Student: How does a small helical protein cover an exposed patch of greasy side chains while also accommodating the serines and acidic groups around it? That is the problem posed by this site on the molybdopterin synthase sulfur carrier subunit from Exophiala.

The target is: MASSSDVANATTAASAAAGGTCTLLLFAAASAYTDAESLTLAAPTTLGAIFRTLDARFPGFLPKILASAAVTLNLEYVDVVFPEMGEAEGESENEERWERWQRDLEGWSVAVQVGDEVGIIPPVSSG

The starting 65-residue minibinder is: SEEKKIYAKLFLLFYKLSREFRKQGGKNIKDLLEYVKKQEYAEEAMEFYEKYKDDKEFREILGIN

Computed backbone of the complex, before any changes:
């Protein structure tokens, strides 16, 4: 009578099955950094959770791409603030820092529903 | 952040217009620009186009290479 352990794989699949997905549109340097023009992510979620997922999947994405990028939801600009490196002065654990950002930073709690499109538009180098 | 916001809004404006223009059967950049020139936002949009028309990523959202 084992029903068990369908493991991390089953947990991931169950999360996707229980909700749905949203689409992340990656432009310019964001597309180059990830080698993808779009990604499919679990939804419902929040913008902050998406930023965390991107930084985890693509190390450095937050400081190198997101910090200078415009963020859109369903093709509309969203005011989002990203942390400065100076906020890493404390000895706080990484989890506590992400939770603080999720709670406090403008735009991070914005809901992303099934079927939404989130856009990441870094500035273009014109010079 | 003001410059970033303005850039993103106009970048998305063209992305949205290109998608809608192609959905309605529009095909090429010349026709898209004529459509843009007839809008209330024409002056700002055409300045943006002239500034970024050679940018690879902008050309991609317009459907030209």

Tutor: All structures and outcomes here are computed, not measured. The binder's first helix lays Tyr7, Phe11, Leu12 and Tyr15 across target Leu25, Phe27, Thr72, Leu75, Ile121 and Val124. Each candidate is compared with the template, the best design so far.

Student: How do the binder changes Arg19 to Leu, Asp55 to Glu and Glu57 to Asp together affect binding?

Tutor: They boost predicted binding, and this becomes the template. Leu19, in the first helix, gives up arginine's salt bridge to target Glu117. The longer Glu55, in a loop, keeps target Val124 and adds a hydrogen bond to Ser126, while Asp57, in the fourth helix, still meets target Ala28. No single change can take the credit.

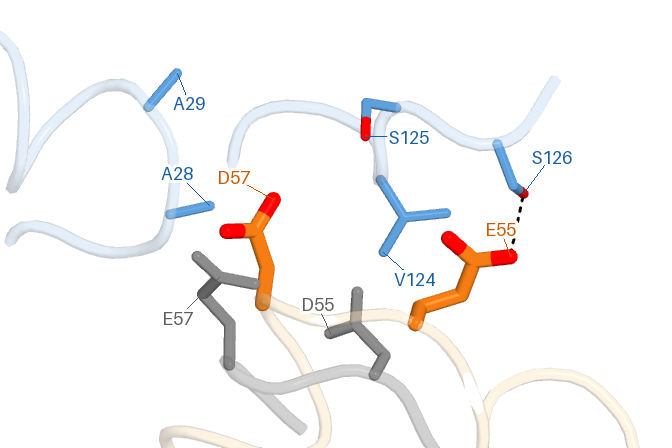
Glu57 to Asp and Asp55 to Glu near target Ala28, Val124 and Ser126, with old side chains gray, new ones orange and target residues blue. Only one of the repeated predictions is pictured each time, with dashes for its possible hydrogen bonds; the text goes by what most predictions agree on, which may be fewer bonds.

Student: Is a candidate with Ser1 to Phe, Lys5 to Leu and Ala8 to Phe expected to keep, gain or lose binding?

Tutor: It is likely to lose a great deal, with no reliable placement on the target. In the template, Ser1 and Lys5 meet target Tyr77, while Ala8 just grazes Ala70, Thr72, Tyr77 and Ile121. A ring may not fit there, though any of the changes could be responsible.

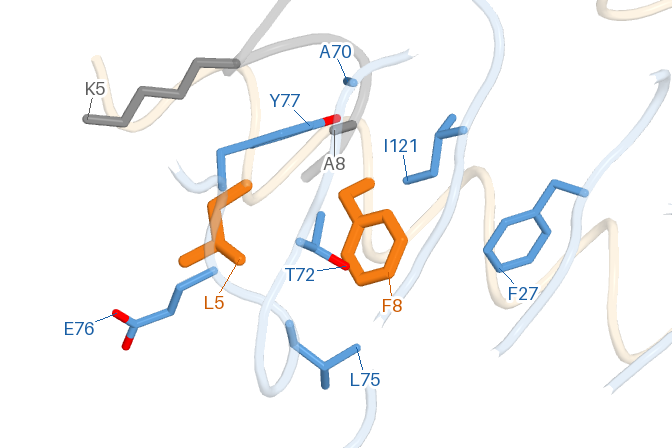
Ala8 to Phe and Lys5 to Leu near target Ala70, Thr72, Tyr77 and Ile121.

Student: With Glu55 to Ser, would the complex be more or less stable?

Tutor: About equally stable, by prediction, so the template keeps Glu55. Serine trades the contacts with target Val124 and Ser126 for a hydrogen bond to the backbone of Ser125, and binder Asp57 picks up Val124. The exchange seems to balance out.

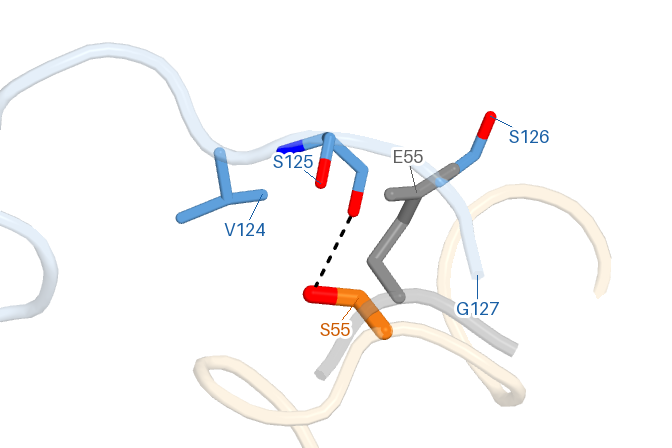
Glu55 to Ser beside target Val124, Ser125 and Ser126.

Student: Is Lys16 to Ser beneficial, detrimental or neutral?

Tutor: Detrimental in the prediction. In this template, lysine reaches from the first helix to lie against target Leu75 and form a salt bridge with Glu117. Serine scarcely reaches Leu75, and new hydrogen bonds from binder Tyr7 and Glu55 apparently cannot compensate.

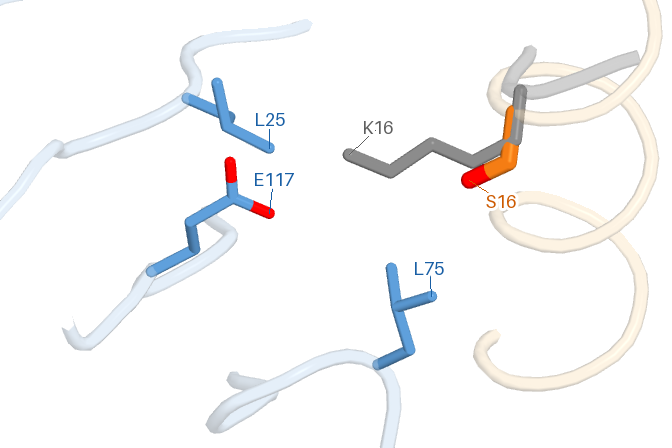
Lys16 to Ser with target Leu75 and Glu117.

Student: What does Asp57 to Trp do to binding?

Tutor: It erodes predicted binding. Aspartate sits against target Ala28, whereas tryptophan meets Val124 instead. This spot may suit a compact acidic group better than a large ring.

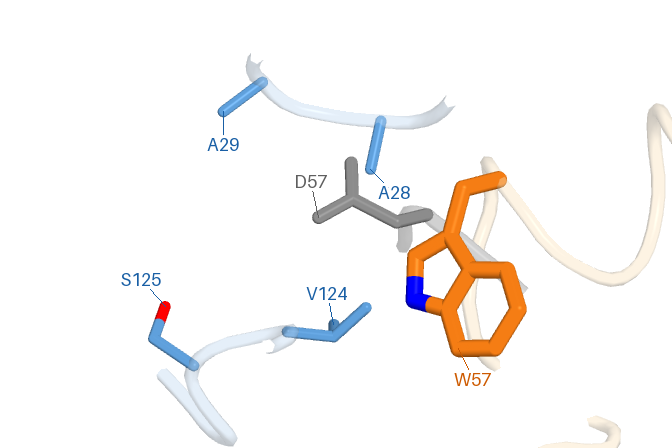
Asp57 to Trp near target Ala28 and Val124.

Student: Should Lys4 to Tyr with Phe11 to Tyr keep, gain or lose binding?

Tutor: The prediction is a heavy loss, with no dependable pose. Binder Lys4 had rested on target Ala69, Ala70 and Tyr77, and Phe11 on Phe27 and Ile121. Burying a hydroxyl among those last two could be costly, but so could a rigid ring at position 4.

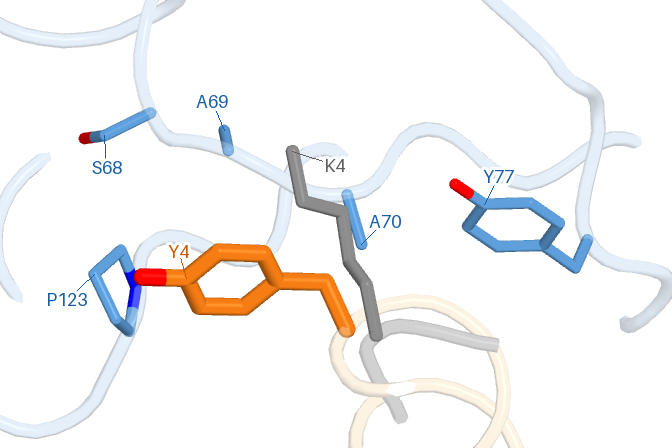
Lys4 to Tyr, laid onto the template's pose, near target Ala69, Ala70 and Tyr77.

Student: If Tyr7 to Phe went in, how stable would the complex be?

Tutor: More stable, as modelled, and Phe7 enters the template. The ring still covers target Ile121 and Val124, now without a hydroxyl, which plausibly suits these nonpolar neighbours. Binder Lys51 and Tyr52 also gain contact with target Ser126, and Glu55 with Ser125.

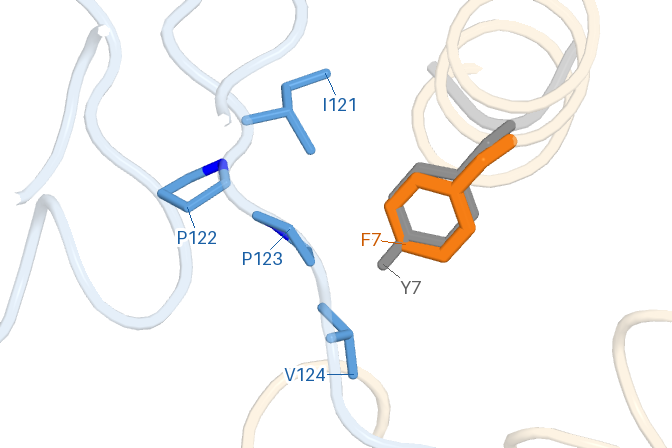
Tyr7 to Phe beside target Ile121 and Val124.

Student: Which label fits Ala8 to Gln?

Tutor: Strongly detrimental, by prediction, and no convincing complex emerges. Alanine's methyl lightly brushes target Ala70, Thr72, Tyr77 and Ile121. Together with the earlier candidate containing Phe8, this suggests that the helix sits too close here for a large side chain.

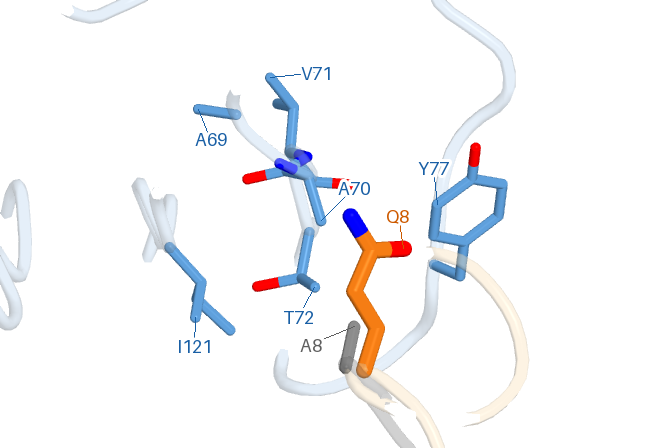
Ala8 to Gln, laid onto the template's pose, among target Ala70, Thr72, Tyr77 and Ile121.

Student: How does Leu12 to Trp change binding?

Tutor: It sharply erodes predicted binding. Tryptophan keeps leucine's contacts with target Phe27, Thr72, Leu75 and Ile121, and even adds Leu25 and a hydrogen bond to Thr72. But binder Lys51 and Tyr52 lose target Ser126, and Asp57 loses Val124. The bulky ring may shift the whole binder.

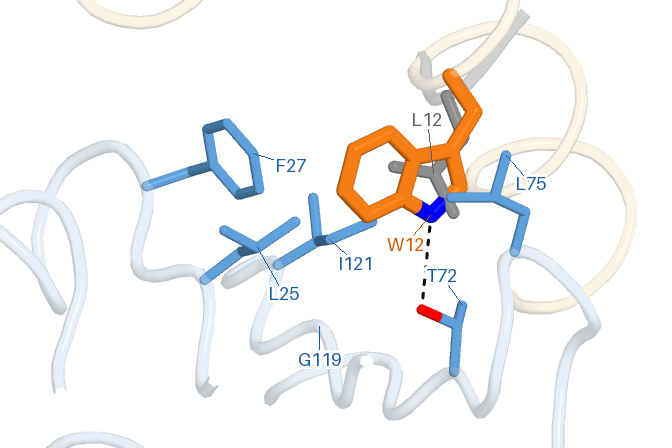
Leu12 to Trp among target Leu25, Phe27, Thr72, Leu75 and Ile121.

Student: What is expected of Lys5 to Leu with Phe11 to Gly?

Tutor: Binding is likely to fall steeply, and the pose becomes uncertain. Glycine removes the ring that covered target Phe27 and Ile121, and it tends to loosen helices. That is a plausible cause, but Leu5, replacing the lysine against target Tyr77, cannot be cleared.

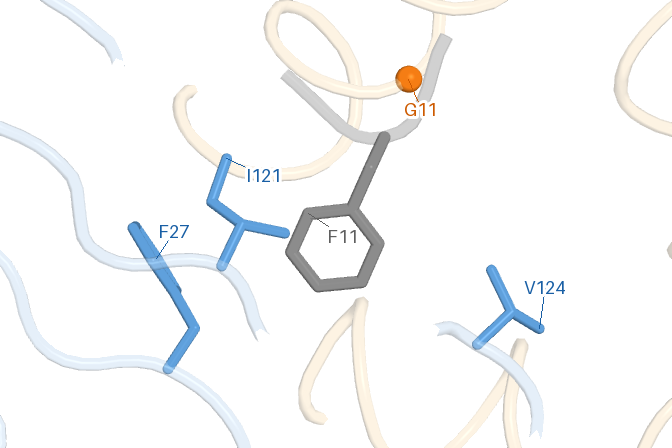
Phe11 to Gly near target Phe27, Ile121 and Val124.

Student: Would Tyr52 to Gln and Asp57 to Asn make the complex more or less stable?

Tutor: Much less stable, in the prediction. Tyr52, in the third helix, had lain against target Val124 and Ser126, while glutamine only skims Val124. Asn57 retains target Ala28 but loses Val124, and binder Lys51 and Glu55 lose contacts with the target's terminal serines. Losing either the ring or the charge could loosen this side.

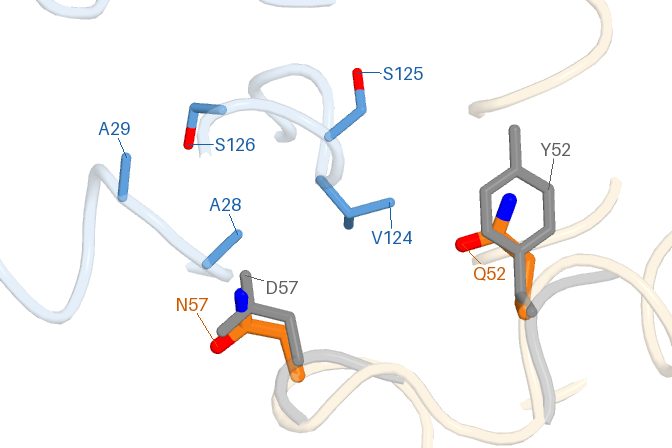
Asp57 to Asn and Tyr52 to Gln near target Ala28, Val124 and Ser126.

Student: How would you label Lys16 to Tyr with Glu55 to Ser?

Tutor: Beneficial, as computed, and both join the template. Tyr16 keeps lysine's contact with target Leu75 and hydrogen bonds to Glu117, so its ring and hydroxyl each have a partner. Ser55 again bonds to the backbone of target Ser125, which binder Tyr52 now touches too. Ser55 alone was neutral, which points toward Tyr16, although that was on an earlier template.

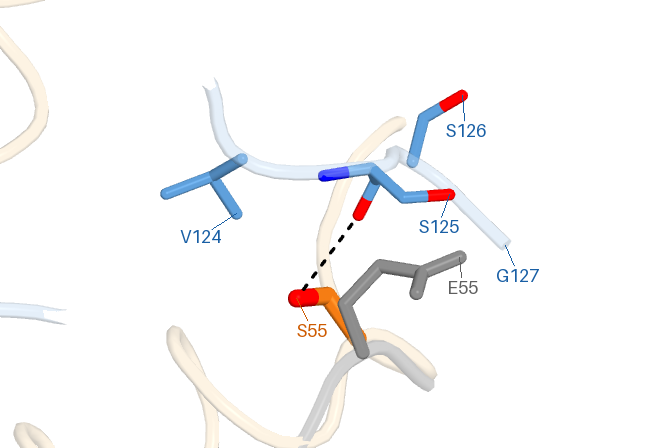
Glu55 to Ser beside target Val124, Ser125 and Ser126.

Student: What effect does Phe7 to Leu have?

Tutor: It severely erodes predicted binding, leaving no trustworthy pose. Leucine is also nonpolar, but both phenylalanine and tyrosine held target Ile121 and Val124, so the breadth of an aromatic ring seems to matter.

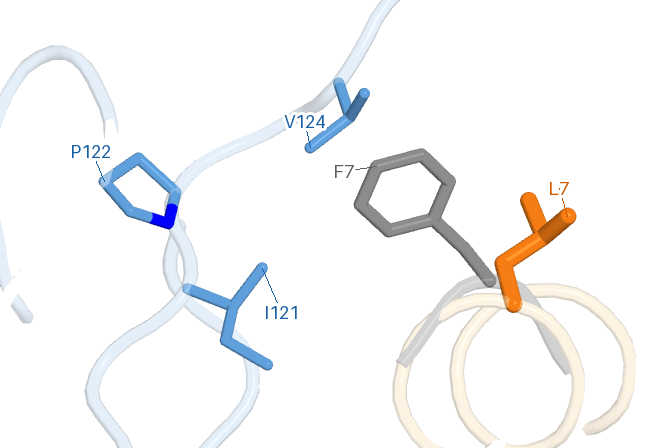
Phe7 to Leu beside target Ile121 and Val124.

Student: Is Ser1 to Glu expected to keep, gain or lose binding?

Tutor: It is likely to lose binding. Serine, at the binder's tip, makes a backbone hydrogen bond with target Tyr77, whereas glutamate has no persistent contact. Glutamate has the same backbone, so any effect on that bond is presumably indirect.

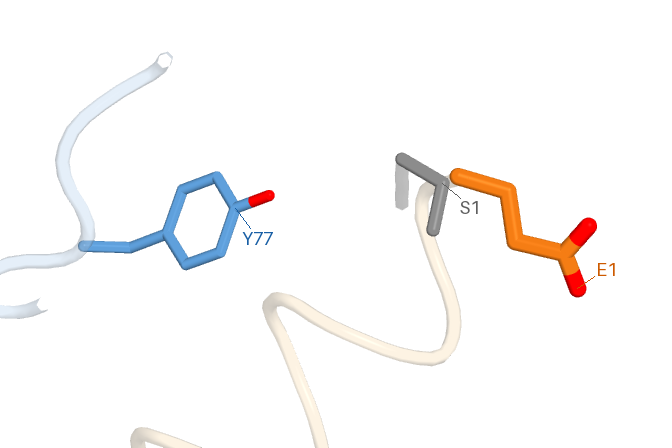
Ser1 to Glu near target Tyr77.

Student: With Leu12 to Ile, is the complex more or less stable?

Tutor: More stable in the prediction, so the template takes Ile12. It meets the same target Phe27, Thr72, Leu75 and Ile121, but its different branching may seat the helix better. Binder Ala8 and Lys9 now rest on target Tyr77, and Tyr15 on Leu25. Ser1's hydrogen bond disappears, so that bond looks dispensable.

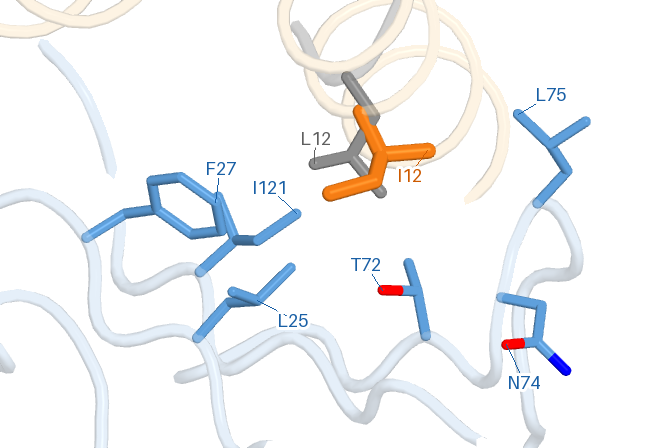
Leu12 to Ile among target Phe27, Thr72, Leu75 and Ile121.

Student: Is Ser55 to Gln beneficial, detrimental or neutral?

Tutor: Detrimental, as modelled. Glutamine touches target Val124 but gives up the hydrogen bond to Ser125's backbone. Binder Phe11 also loses Val124, and Ile12 loses Thr72. Since glutamate matched serine earlier, length alone is an unlikely explanation, and a polar link to the target's tail may matter more.

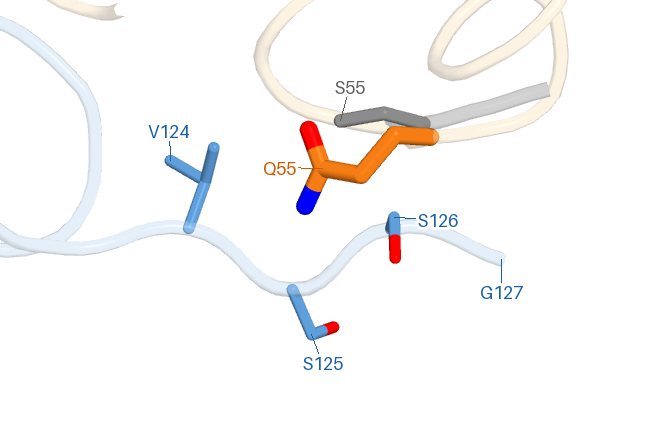
Ser55 to Gln beside target Val124, Ser125 and Ser126.

Student: How does Ile12 to Val alter binding?

Tutor: It erodes predicted binding. One carbon shorter, valine still meets target Thr72, Leu75 and Ile121 but no longer reaches Phe27, and binder Ala8 loses Tyr77. Valine seems to underfill the space that tryptophan overfills.

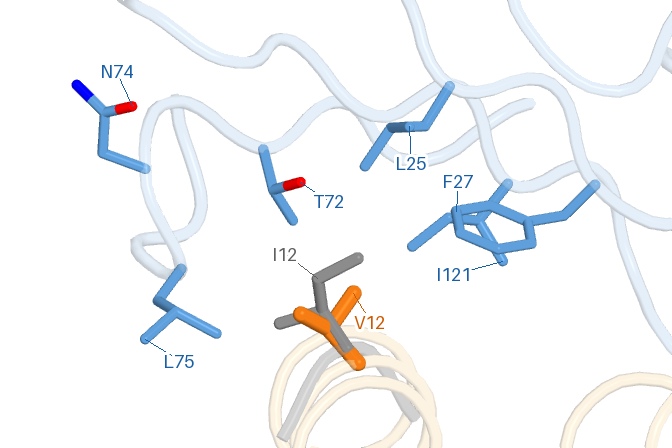
Ile12 to Val among target Phe27, Thr72, Leu75 and Ile121.

Student: Would Lys9 to Arg with Asp57 to Val keep, gain or lose binding?

Tutor: A large loss is likely. Lys9 lay against target Tyr77, while arginine only brushes Leu75, Glu76 and Tyr77. Val57 retains aspartate's contacts with target Ala28 and Val124, though not its charge. The contacts hardly explain so large a drop, and either change could be to blame.

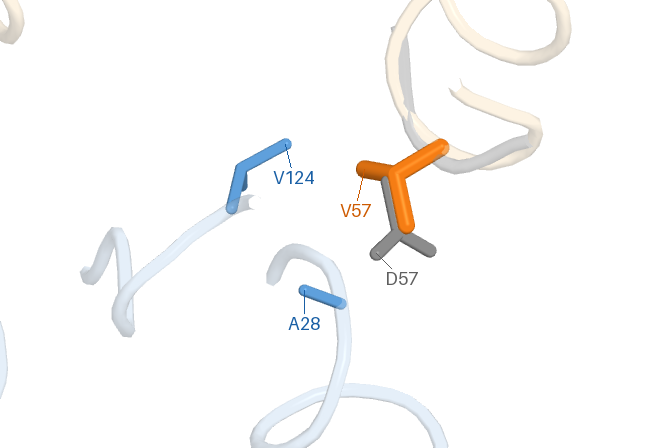
Asp57 to Val near target Ala28 and Val124.

Student: If Ser1 to Tyr went in, would the complex be more or less stable?

Tutor: Far less stable, by prediction, with no credible pose. Serine only grazes target Tyr77 in this template, so the contacts do not account for it. Still, every candidate that replaces this serine fares worse.

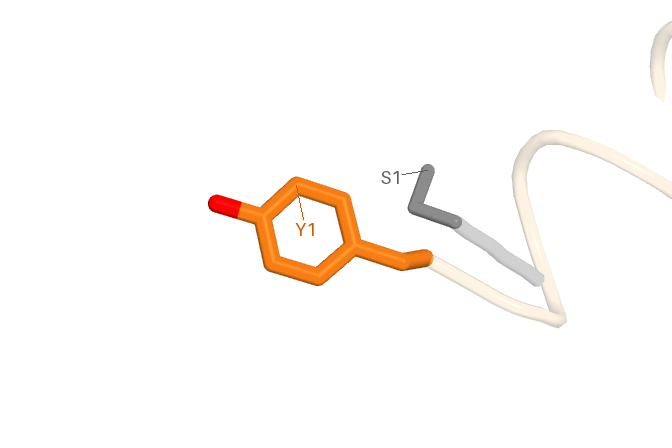
Ser1 to Tyr, laid onto the template's pose, with no target residue near enough to draw.

Student: Which design comes out best, and what does this target want from a binder?

Tutor: The best carries Phe7, Ile12, Tyr16, Leu19, Ser55 and Asp57. Its interface is modelled with confidence, and its predicted binding is far better than that of the start.

Its sequence is: SEEKKIFAKLFILFYYLSLEFRKQGGKNIKDLLEYVKKQEYAEEAMEFYEKYKDSKDFREILGIN

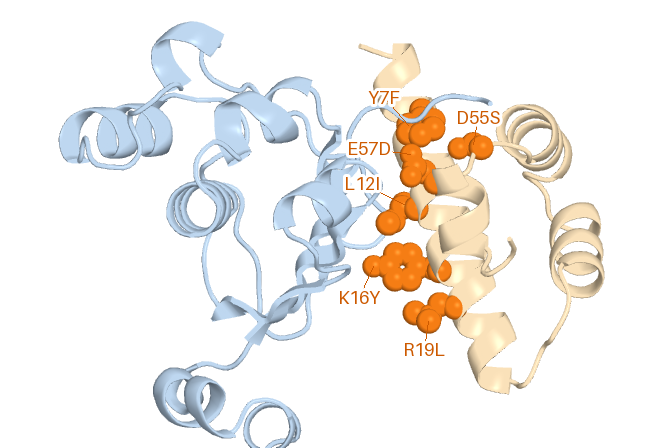
The final complex, with the target pale blue, the binder pale orange and the side chains that differ from the start as orange spheres.

Tutor: The predictions favor a closely fitted nonpolar face on the binder's first helix. That means a phenylalanine ring at 7 over target Ile121 and Val124, a small alanine at 8, and isoleucine at 12 reaching Phe27 and Leu75. Binder Phe11, Tyr15 and Ile61 also cover target Phe27, though none is changed on its own.

At the rim, they favor a long side chain at 16, such as tyrosine, that spans target Leu75 and offers Glu117 a polar partner. Along the target's tail they favor a hydrogen bonding residue at 55, serine or glutamate, with Tyr52 and Asp57 retained, though the evidence for those two comes largely from combined changes.

They disfavor larger residues at 1 and 8, leucine at 7, tryptophan or valine at 12, serine at 16, glutamine at 55 and tryptophan at 57. Extra local contacts are no predicted gain when they cost the fit elsewhere.